# Reading a minibinder's interface with a DUF35 protein

A phenylalanine on a target loop stands out at this site, ringed by side chains from two helices of the starting binder. The target is a DUF35 domain-containing protein from Burkholderiales, and the minibinder has 67 residues.

Target sequence: MTANDGETQEWQKCAHCGRAIPAMPRYPRAICDVCCALLTDASGRRVAFVNEDAFGGLTGFYVGTEPPEPYLLHECFIGAAVFHAQEGRFGGVVVQADLP

Starting binder: QFPYNNPGDPRMNAVRFIIKVLKYIEEGEEFSEDDLKEIKMFLRYLKRRGFRFIYRVLKKLYRVLTQ

A model of the two together, with the target as the first chain:
């Protein structure tokens, strides 16, 4: 049960698997790190997203490629479910589920 | 894990957060209630990680933003 003392951690559910993640009001449909490890392009190839550098930026790549093969889209998938990757307001990577 | 899906060096993640806050301050942006909540969450994270200097810097910025 959540206390109203202002110091209590608020929680939301991963928009794909439902596990608890810390609340992010700006990103109500965010998915968790476990689900992010499943992301693919439209053809089922595994993709991942990172910040480009210390100043931010979003860059995608195909997992397991050397050198990293760029993935130039922010749209990504787990099976038929659709998501979009974005840079967070204060940096980092946020992936959100699209509405059905 | 912190709520951002942010692989990589935790130190660089903390630096990036500070850089964004400073950029928004320089640009004169108003910080929304959601922004202030995210900063407070990150302060807790910095404290737990033991990033003492970065924590103190962000804490001082937070005080200015909430006056």
């Amino acid at each position: 049960m959540t206390a109203n003392d202002g110091e209590t951690q608020e929680w939301q559910k991963c928009a794909h698997c439902g596990r608890a993640i810390p609340a992010m009001p700006r990103y109500p449909r965010a998915i968790c790190d476990v689900c992010c490890a499943l992301l693919t392009d439209a053809s089922g190839r595994r993709v991942a997203f990172v910040n480009e550098d210390a100043f931010g930026g979003l860059t995608g790549f195909y997992v397991g490629t050397e050198p990293p093969e760029p993935y130039l889209l922010h749209e990504c998938f787990i099976g038929a479910a659709v998501f979009h990757a974005q840079e967070g307001r204060f940096g980092g990577v946020v992936v959100q589920a699209d509405l059905p | 894990q912190f709520p951002y899906n942010n692989p990589g060096d935790p130190r660089m993640n903390a630096v990036r957060f500070i850089i964004k806050v400073l950029k928004y301050i320089e640009e004169g942006e108003e910080f929304s209630e959601d922004d202030l909540k995210e900063i407070k969450m990150f302060l807790r994270y910095l404290k737990r990680r033991g990033f003492r200097f970065i924590y103190r810097v962000l804490k001082k910025l937070y005080r200015v933003l909430t006056q």

Structures and outcomes alike are computed, with each effect coming from a comparison of predicted interfaces, so nothing here is measured. Each step makes substitutions in the parent, the leading binder at that point, and is judged against it.

## The two contact helices and the N-terminal loop

Problem: What happens when loop residue Glu29 goes to Ile, with Asp34 to Val and Met41 to Val in helix 2?

Solution: Predicted affinity increases, and this becomes the parent. Asp34 only grazes target Pro25 and Arg26, whereas Val34 rests against both, plausibly because a nonpolar group suits the proline ring and arginine stem. Ile29 gives up a salt bridge to target Arg89, and Val41 remains marginal. Credit cannot be divided among the three.

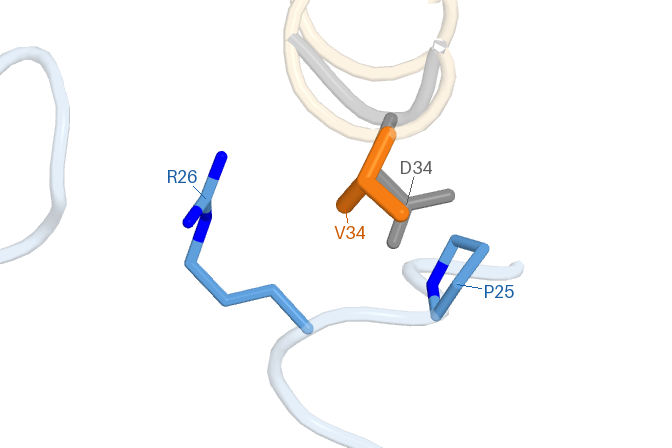
Asp34 to Val beside target Pro25 and Arg26, with the old side chain gray, the new one orange and target residues blue. These views use one predicted model apiece and draw its polar contacts as dashes; a bond that most other predictions lack is treated as absent in the text.

Problem: How does Arg16 to Leu, in helix 1, fare?

Solution: The design is predicted to bind more tightly and becomes the parent. Arginine hydrogen-bonds to target Asn51 and the Asp53 backbone. Leucine forfeits those bonds but settles against target Phe55, Gly56 and Gly91. This aromatic and glycine-lined patch seems to prefer a compact hydrophobic group to a long charged one.

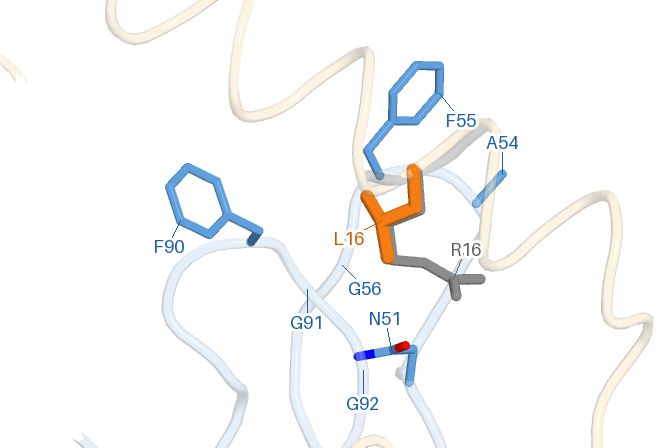
Arg16 to Leu among target Asn51, Phe55, Gly56 and Gly91.

Problem: What follows from Pro3 to Phe and Pro7 to Gln in the N-terminal loop?

Solution: The pair is predicted to improve binding and is carried forward. Phe3 merely brushes target Met24, where proline lies against both Pro22 and Met24, and Gln7 keeps the contact with target Val50. These contacts do not explain the gain, though a freer loop may help Leu16 reach target Asn51, as it now does.

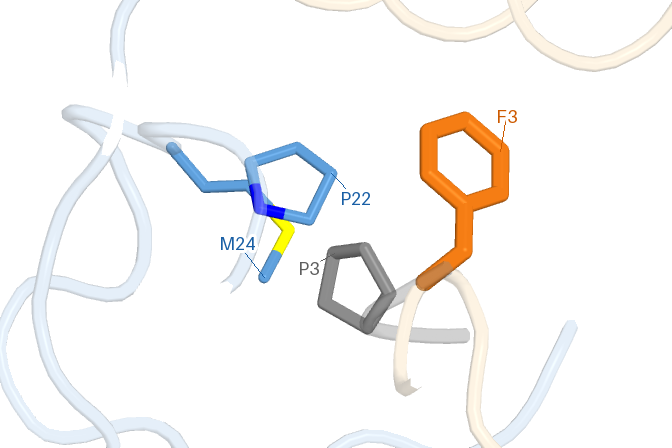
Pro3 to Phe near target Pro22 and Met24.

## The flanks of the interface

Problem: What do Lys40 to Asp in helix 2 and Arg63 to Lys in helix 3 do?

Solution: Predicted affinity decreases, so the parent stays. Lys40's salt bridge to target Glu7 disappears, as does Arg63's faint contact with target Thr2, and the binder repositions. An acid facing a glutamate is the likelier culprit, though it is not tested alone.

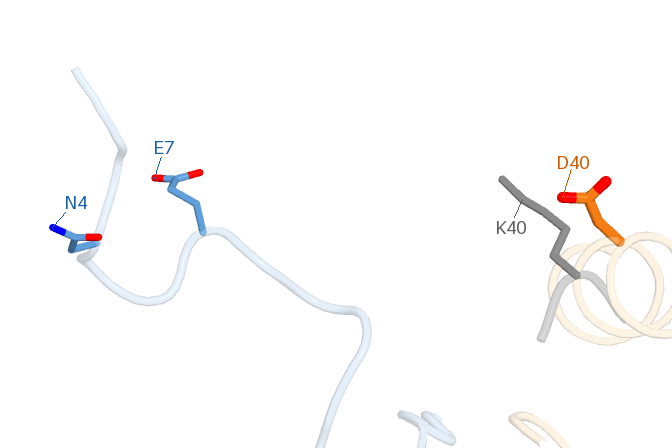
Lys40 to Asp near target Asn4 and Glu7.

Problem: How does the binder respond to Ser32 to Asp, just before helix 2, and Lys37 to Ile within it?

Solution: It is predicted to bind more weakly, and both are dropped. Asp32 forms a salt bridge to target Arg26, but binder Glu38 loses its own, suggesting that the acids compete. Ile37, like lysine, only skims target Pro25. Binder Arg44 also lets go of target Glu7 and Gln9.

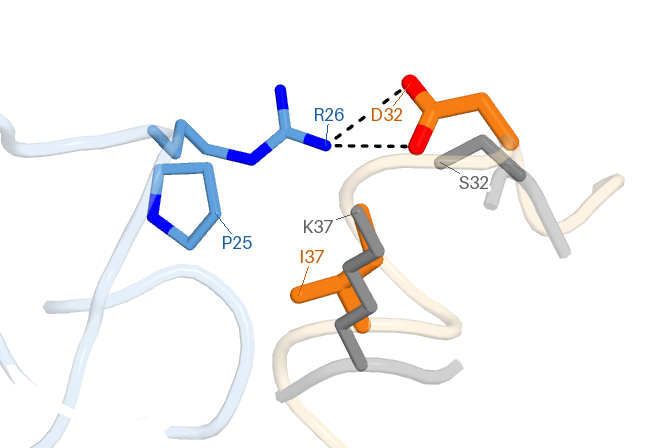
Lys37 to Ile and Ser32 to Asp beside target Pro25 and Arg26.

Problem: What is the effect of Lys23 to Arg in helix 1?

Solution: Predicted affinity is essentially unchanged, and the parent is kept. Lysine makes no lasting contact, and arginine just reaches target Phe55, apparently too lightly to matter.

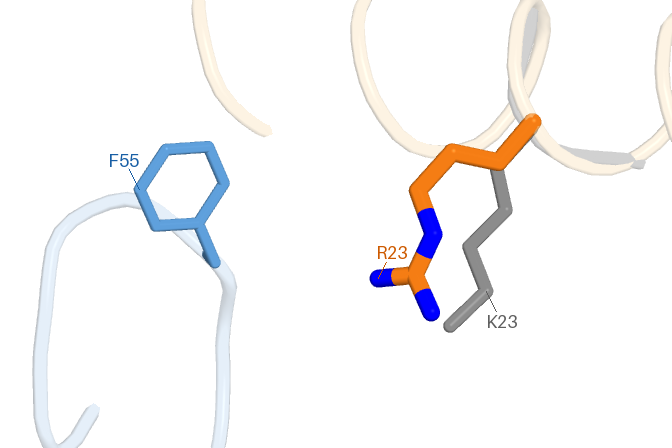
Lys23 to Arg near target Phe55.

Problem: What if Lys23 to Arg comes with Lys37 to Ile?

Solution: This combination is predicted to impair binding and is set aside. Arg23 now leans on target Phe55, but Ile37 leaves target Pro25, as does binder Val34, and the binder sits differently. Because Arg23 alone is neutral, suspicion falls on Ile37.

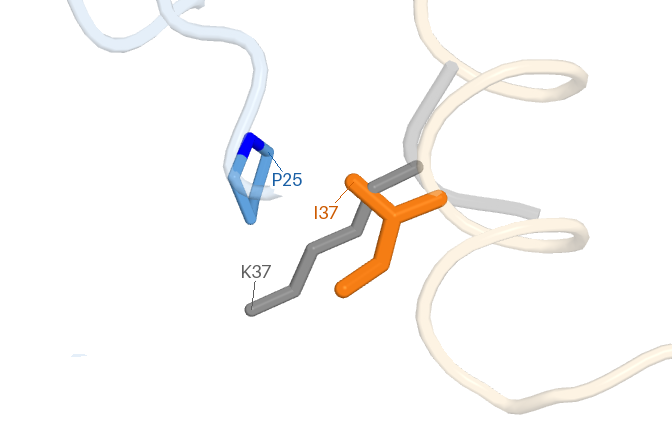
Lys37 to Ile near target Pro25.

## Around the target's Phe55 and Phe90 loops

Problem: What comes of Asn6 to Arg in the N-terminal loop and Leu16 to Phe in helix 1?

Solution: Predicted affinity decreases sharply, and neither is kept. Phe16 meets target Ala54 in place of leucine's snug setting among Asn51, Phe55, Gly56 and Gly91, and the binder moves. The ring may be too bulky, although Arg6 also loses asparagine's light contacts with target Val50 and Val93.

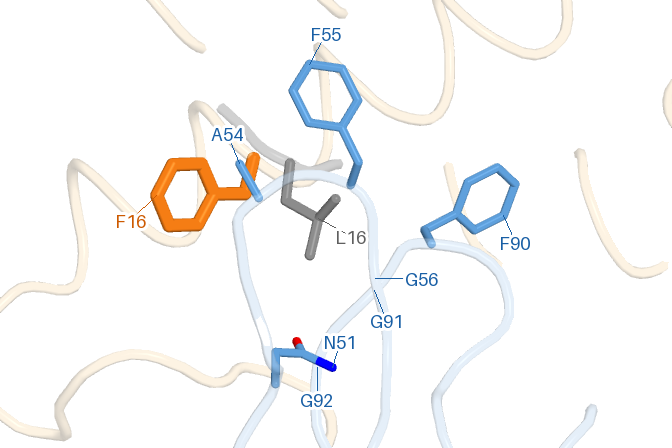
Leu16 to Phe among target Asn51, Ala54, Phe55, Gly56 and Gly91.

Problem: How does Tyr24 to Phe, in helix 1, turn out?

Solution: The design is predicted to bind about as tightly as the parent, which stays. The hydrogen bond to target Arg89's backbone goes, but the ring still lies against target Arg89 and Phe90. The hydroxyl therefore appears dispensable.

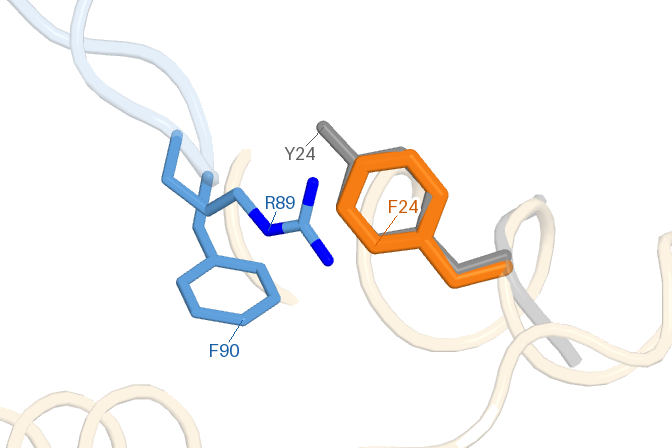
Tyr24 to Phe beside target Arg89 and Phe90.

## Helix 2 and its surroundings

Problem: What do Lys23 to Arg, Ser32 to Asp and Lys37 to Ile do together?

Solution: The trio is predicted to impair binding and is discarded. Arg23 grazes target Phe55, Ile37 sits against target Pro25, and Asp32 again pairs with target Arg26 while binder Glu38 loses that bridge. In the altered arrangement, binder Arg44 trades target Glu7 and Gln9 for Glu10. The new contacts seem not to repay those lost.

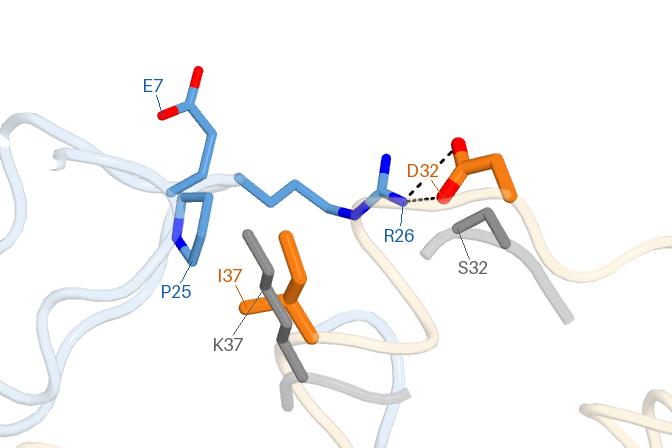
Lys37 to Ile and Ser32 to Asp near target Glu7, Pro25 and Arg26.

Problem: What about Val34 to Leu in helix 2, with Lys59 to Arg in helix 3?

Solution: The design is predicted to bind more weakly, so the parent remains. Leu34 still contacts target Pro25 and Arg26, while Arg59 loses a slight touch on target Thr2. The binder shifts, taking Leu16 off target Asn51 and Arg44 off target Glu7 and Gln9. Leucine's extra bulk may be responsible.

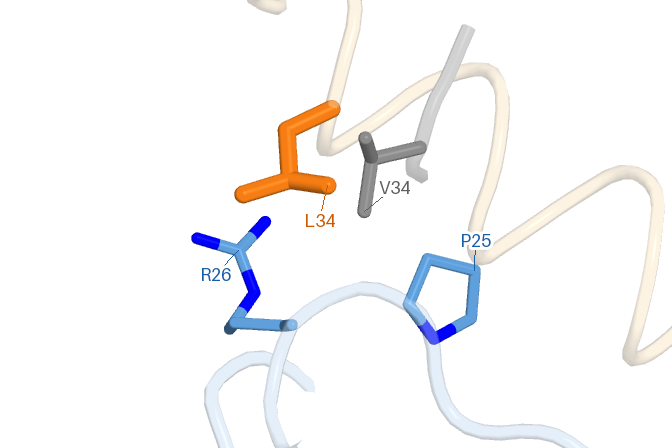
Val34 to Leu beside target Pro25 and Arg26.

Problem: What results from Asn5 to Trp in the N-terminal loop and Leu43 to Asp in helix 2?

Solution: Predicted affinity decreases steeply, and the pair is rejected. Trp5 loses asparagine's faint contact with target Val93, and the binder is displaced. Neither residue at 43 holds the target, so aspartate may act by disturbing the binder's own core.

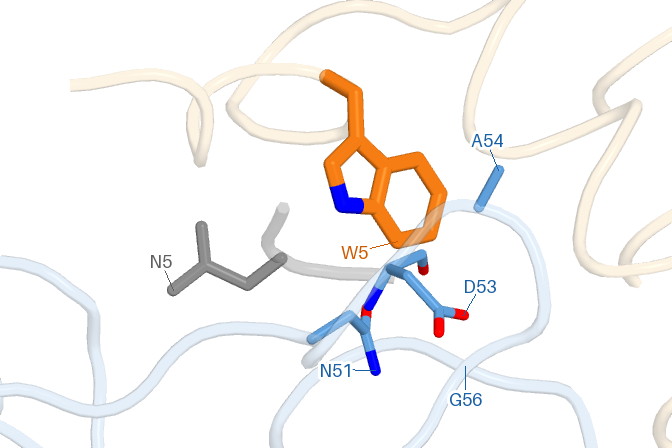
Asn5 to Trp near target Asn51, Asp53, Ala54 and Gly56, with the old binder overlaid on the new pose.

## The binder's core and the face toward Phe90

Problem: How do Leu16 to Ala and Lys20 to Asp in helix 1 fare alongside Ser32 to Asp?

Solution: The design is predicted to bind much more weakly and is dropped. Ala16 only brushes target Ala54 and Phe90, leaving leucine's patch vacant. Asp20 gains a hydrogen bond to target Gly91's backbone but loses lysine's salt bridge to target Glu87. Asp32, like serine, scarcely meets target Arg26. Lost hydrophobic contact and reversed charge probably both count.

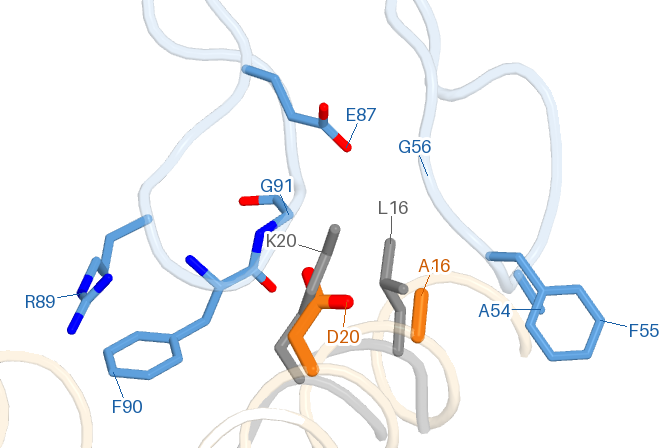
Lys20 to Asp and Leu16 to Ala near target Phe55, Glu87, Phe90 and Gly91.

Problem: What does Leu43 to Ile do in helix 2?

Solution: Predicted affinity decreases, and leucine stays. Neither side chain engages the target, yet binder Val34 leaves target Pro25 and binder Arg44 leaves target Glu7 and Gln9. Branching near the backbone may subtly alter how the helix sits.

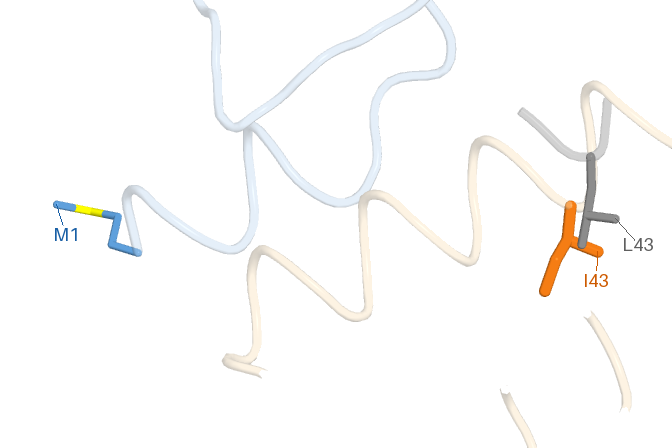
Leu43 to Ile, with target Met1.

Problem: What happens with Phe31 to Val, in the loop before helix 2?

Solution: The substitution is predicted to impair binding and is not kept. Phe31 lies against target Phe90, and valine loses that contact. It is presumably too short to complete the wall around the target's ring.

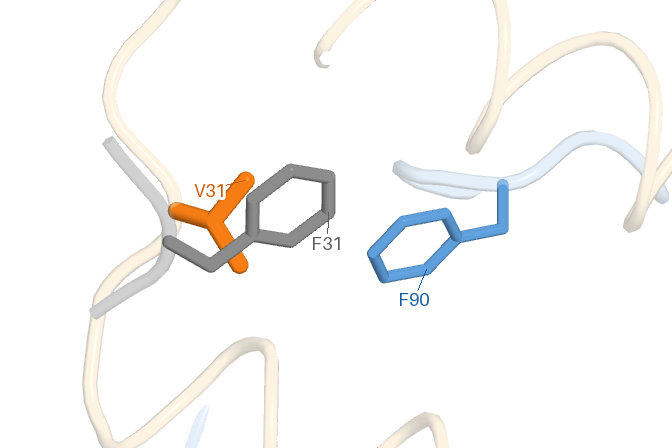
Phe31 to Val near target Phe90.

## The N-terminus and the rim of the site

Problem: What is the effect of Phe2 to Tyr, Ile39 to Phe in helix 2 and Tyr55 to Phe in helix 3?

Solution: Together they are predicted to impair binding, and the parent stands. Tyr2 loses phenylalanine's contact with target Met24, Phe39 still meets target Phe90, and binder position 55 stays off the interface. The binder reorients, gaining contacts at target Ala54 and Phe55 but losing others at Pro25 and Gln9. No single cause is isolated.

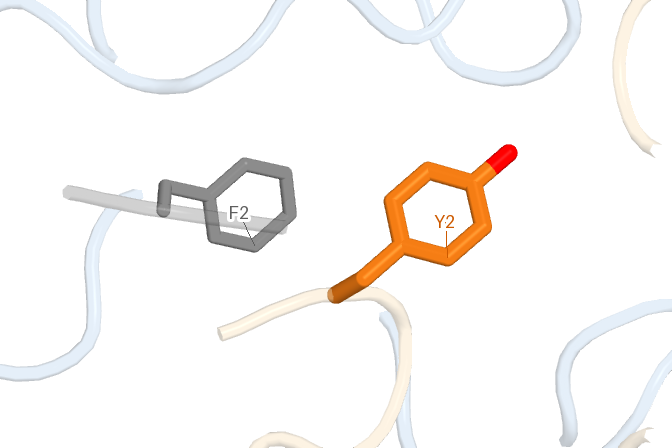
Phe2 to Tyr, with the old binder overlaid on the new pose and no target residue close enough to draw.

Problem: What do Gln1 to Met and Lys59 to Arg yield?

Solution: Predicted affinity holds about level, and the parent is retained. Met1, like glutamine, skims target Arg19 and Asp33, while Arg59 drifts from target Thr2. Both positions seem peripheral, which points to Leu34 in the earlier step containing Arg59.

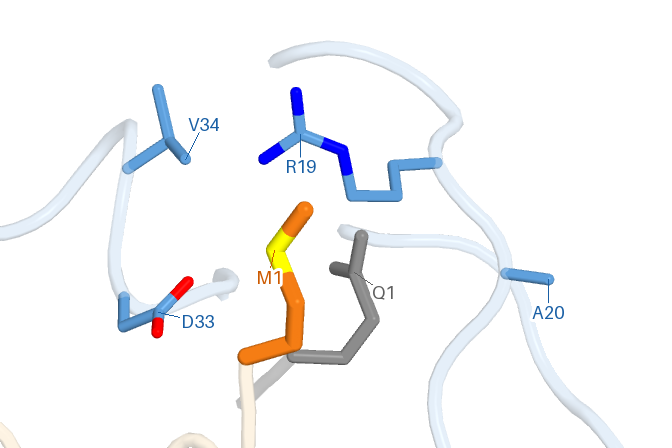
Gln1 to Met near target Arg19, Ala20 and Asp33.

Problem: How does Tyr24 to Gly fare?

Solution: Predicted affinity decreases greatly, so tyrosine stays. All of this position's contact with target Arg89 and Phe90 vanishes, and the binder shifts. Since phenylalanine is tolerated, the ring appears to be what matters, though glycine may also loosen the helix.

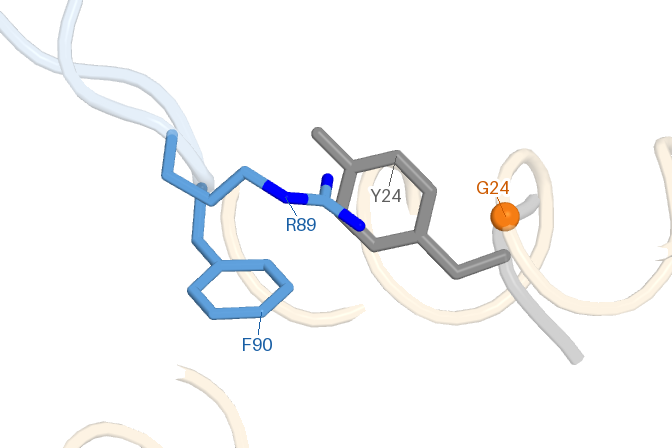
Tyr24 to Gly beside target Arg89 and Phe90.

Problem: What follows from Phe2 to Tyr and Gln7 to Asn, with Asp35 to Glu in helix 2?

Solution: The design is predicted to bind far more weakly and is not adopted. Tyr2 again leaves target Met24, and Asn7 exchanges target Val50 for a glancing contact with Val93. Glu35 keeps the salt bridges to target Arg26 and Arg89, but the binder moves. A loosened loop or the longer acid could be responsible.

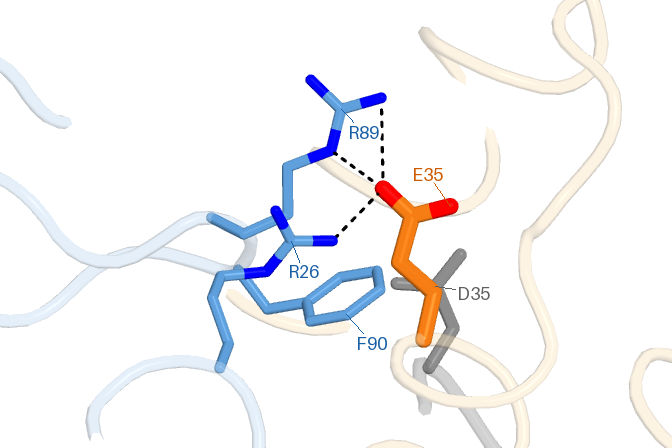
Asp35 to Glu among target Arg26, Arg89 and Phe90.

## The whole interface

The best design comes from the third step, carrying Pro3 to Phe, Pro7 to Gln, Arg16 to Leu, Glu29 to Ile, Asp34 to Val and Met41 to Val. It is predicted to bind much more tightly than the start, with a confidently modelled interface.

Final binder: QFFYNNQGDPRMNAVLFIIKVLKYIEEGIEFSEVDLKEIKVFLRYLKRRGFRFIYRVLKKLYRVLTQ

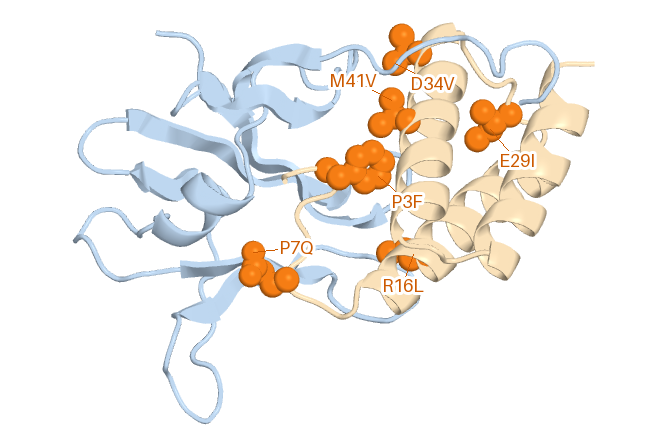
The final complex, with the target pale blue, the binder pale orange and side chains that differ from the start as orange spheres.

The predictions favor enclosing target Phe90 with binder Phe17, Val21, Ile39 and aromatic rings at 24 and 31. They favor a medium hydrophobic side chain at binder position 16, beside target Phe55, and a small one at 34, against target Pro25. Binder Phe2 and Gln7 add contacts with target Met24 and Val50.

Around this center, the favored design matches charges: binder Lys20 and Lys40 face target Glu87 and Glu7, while binder Asp35 bridges target Arg26 and Arg89, with Glu38 also on Arg26. The predictions argue against removing the ring at 24 or 31, or replacing Leu43. Less certainly, since these come in combinations, they disfavor resizing Leu16, enlarging Val34, isoleucine at 37, tyrosine at 2 and acids at 20, 32 or 40.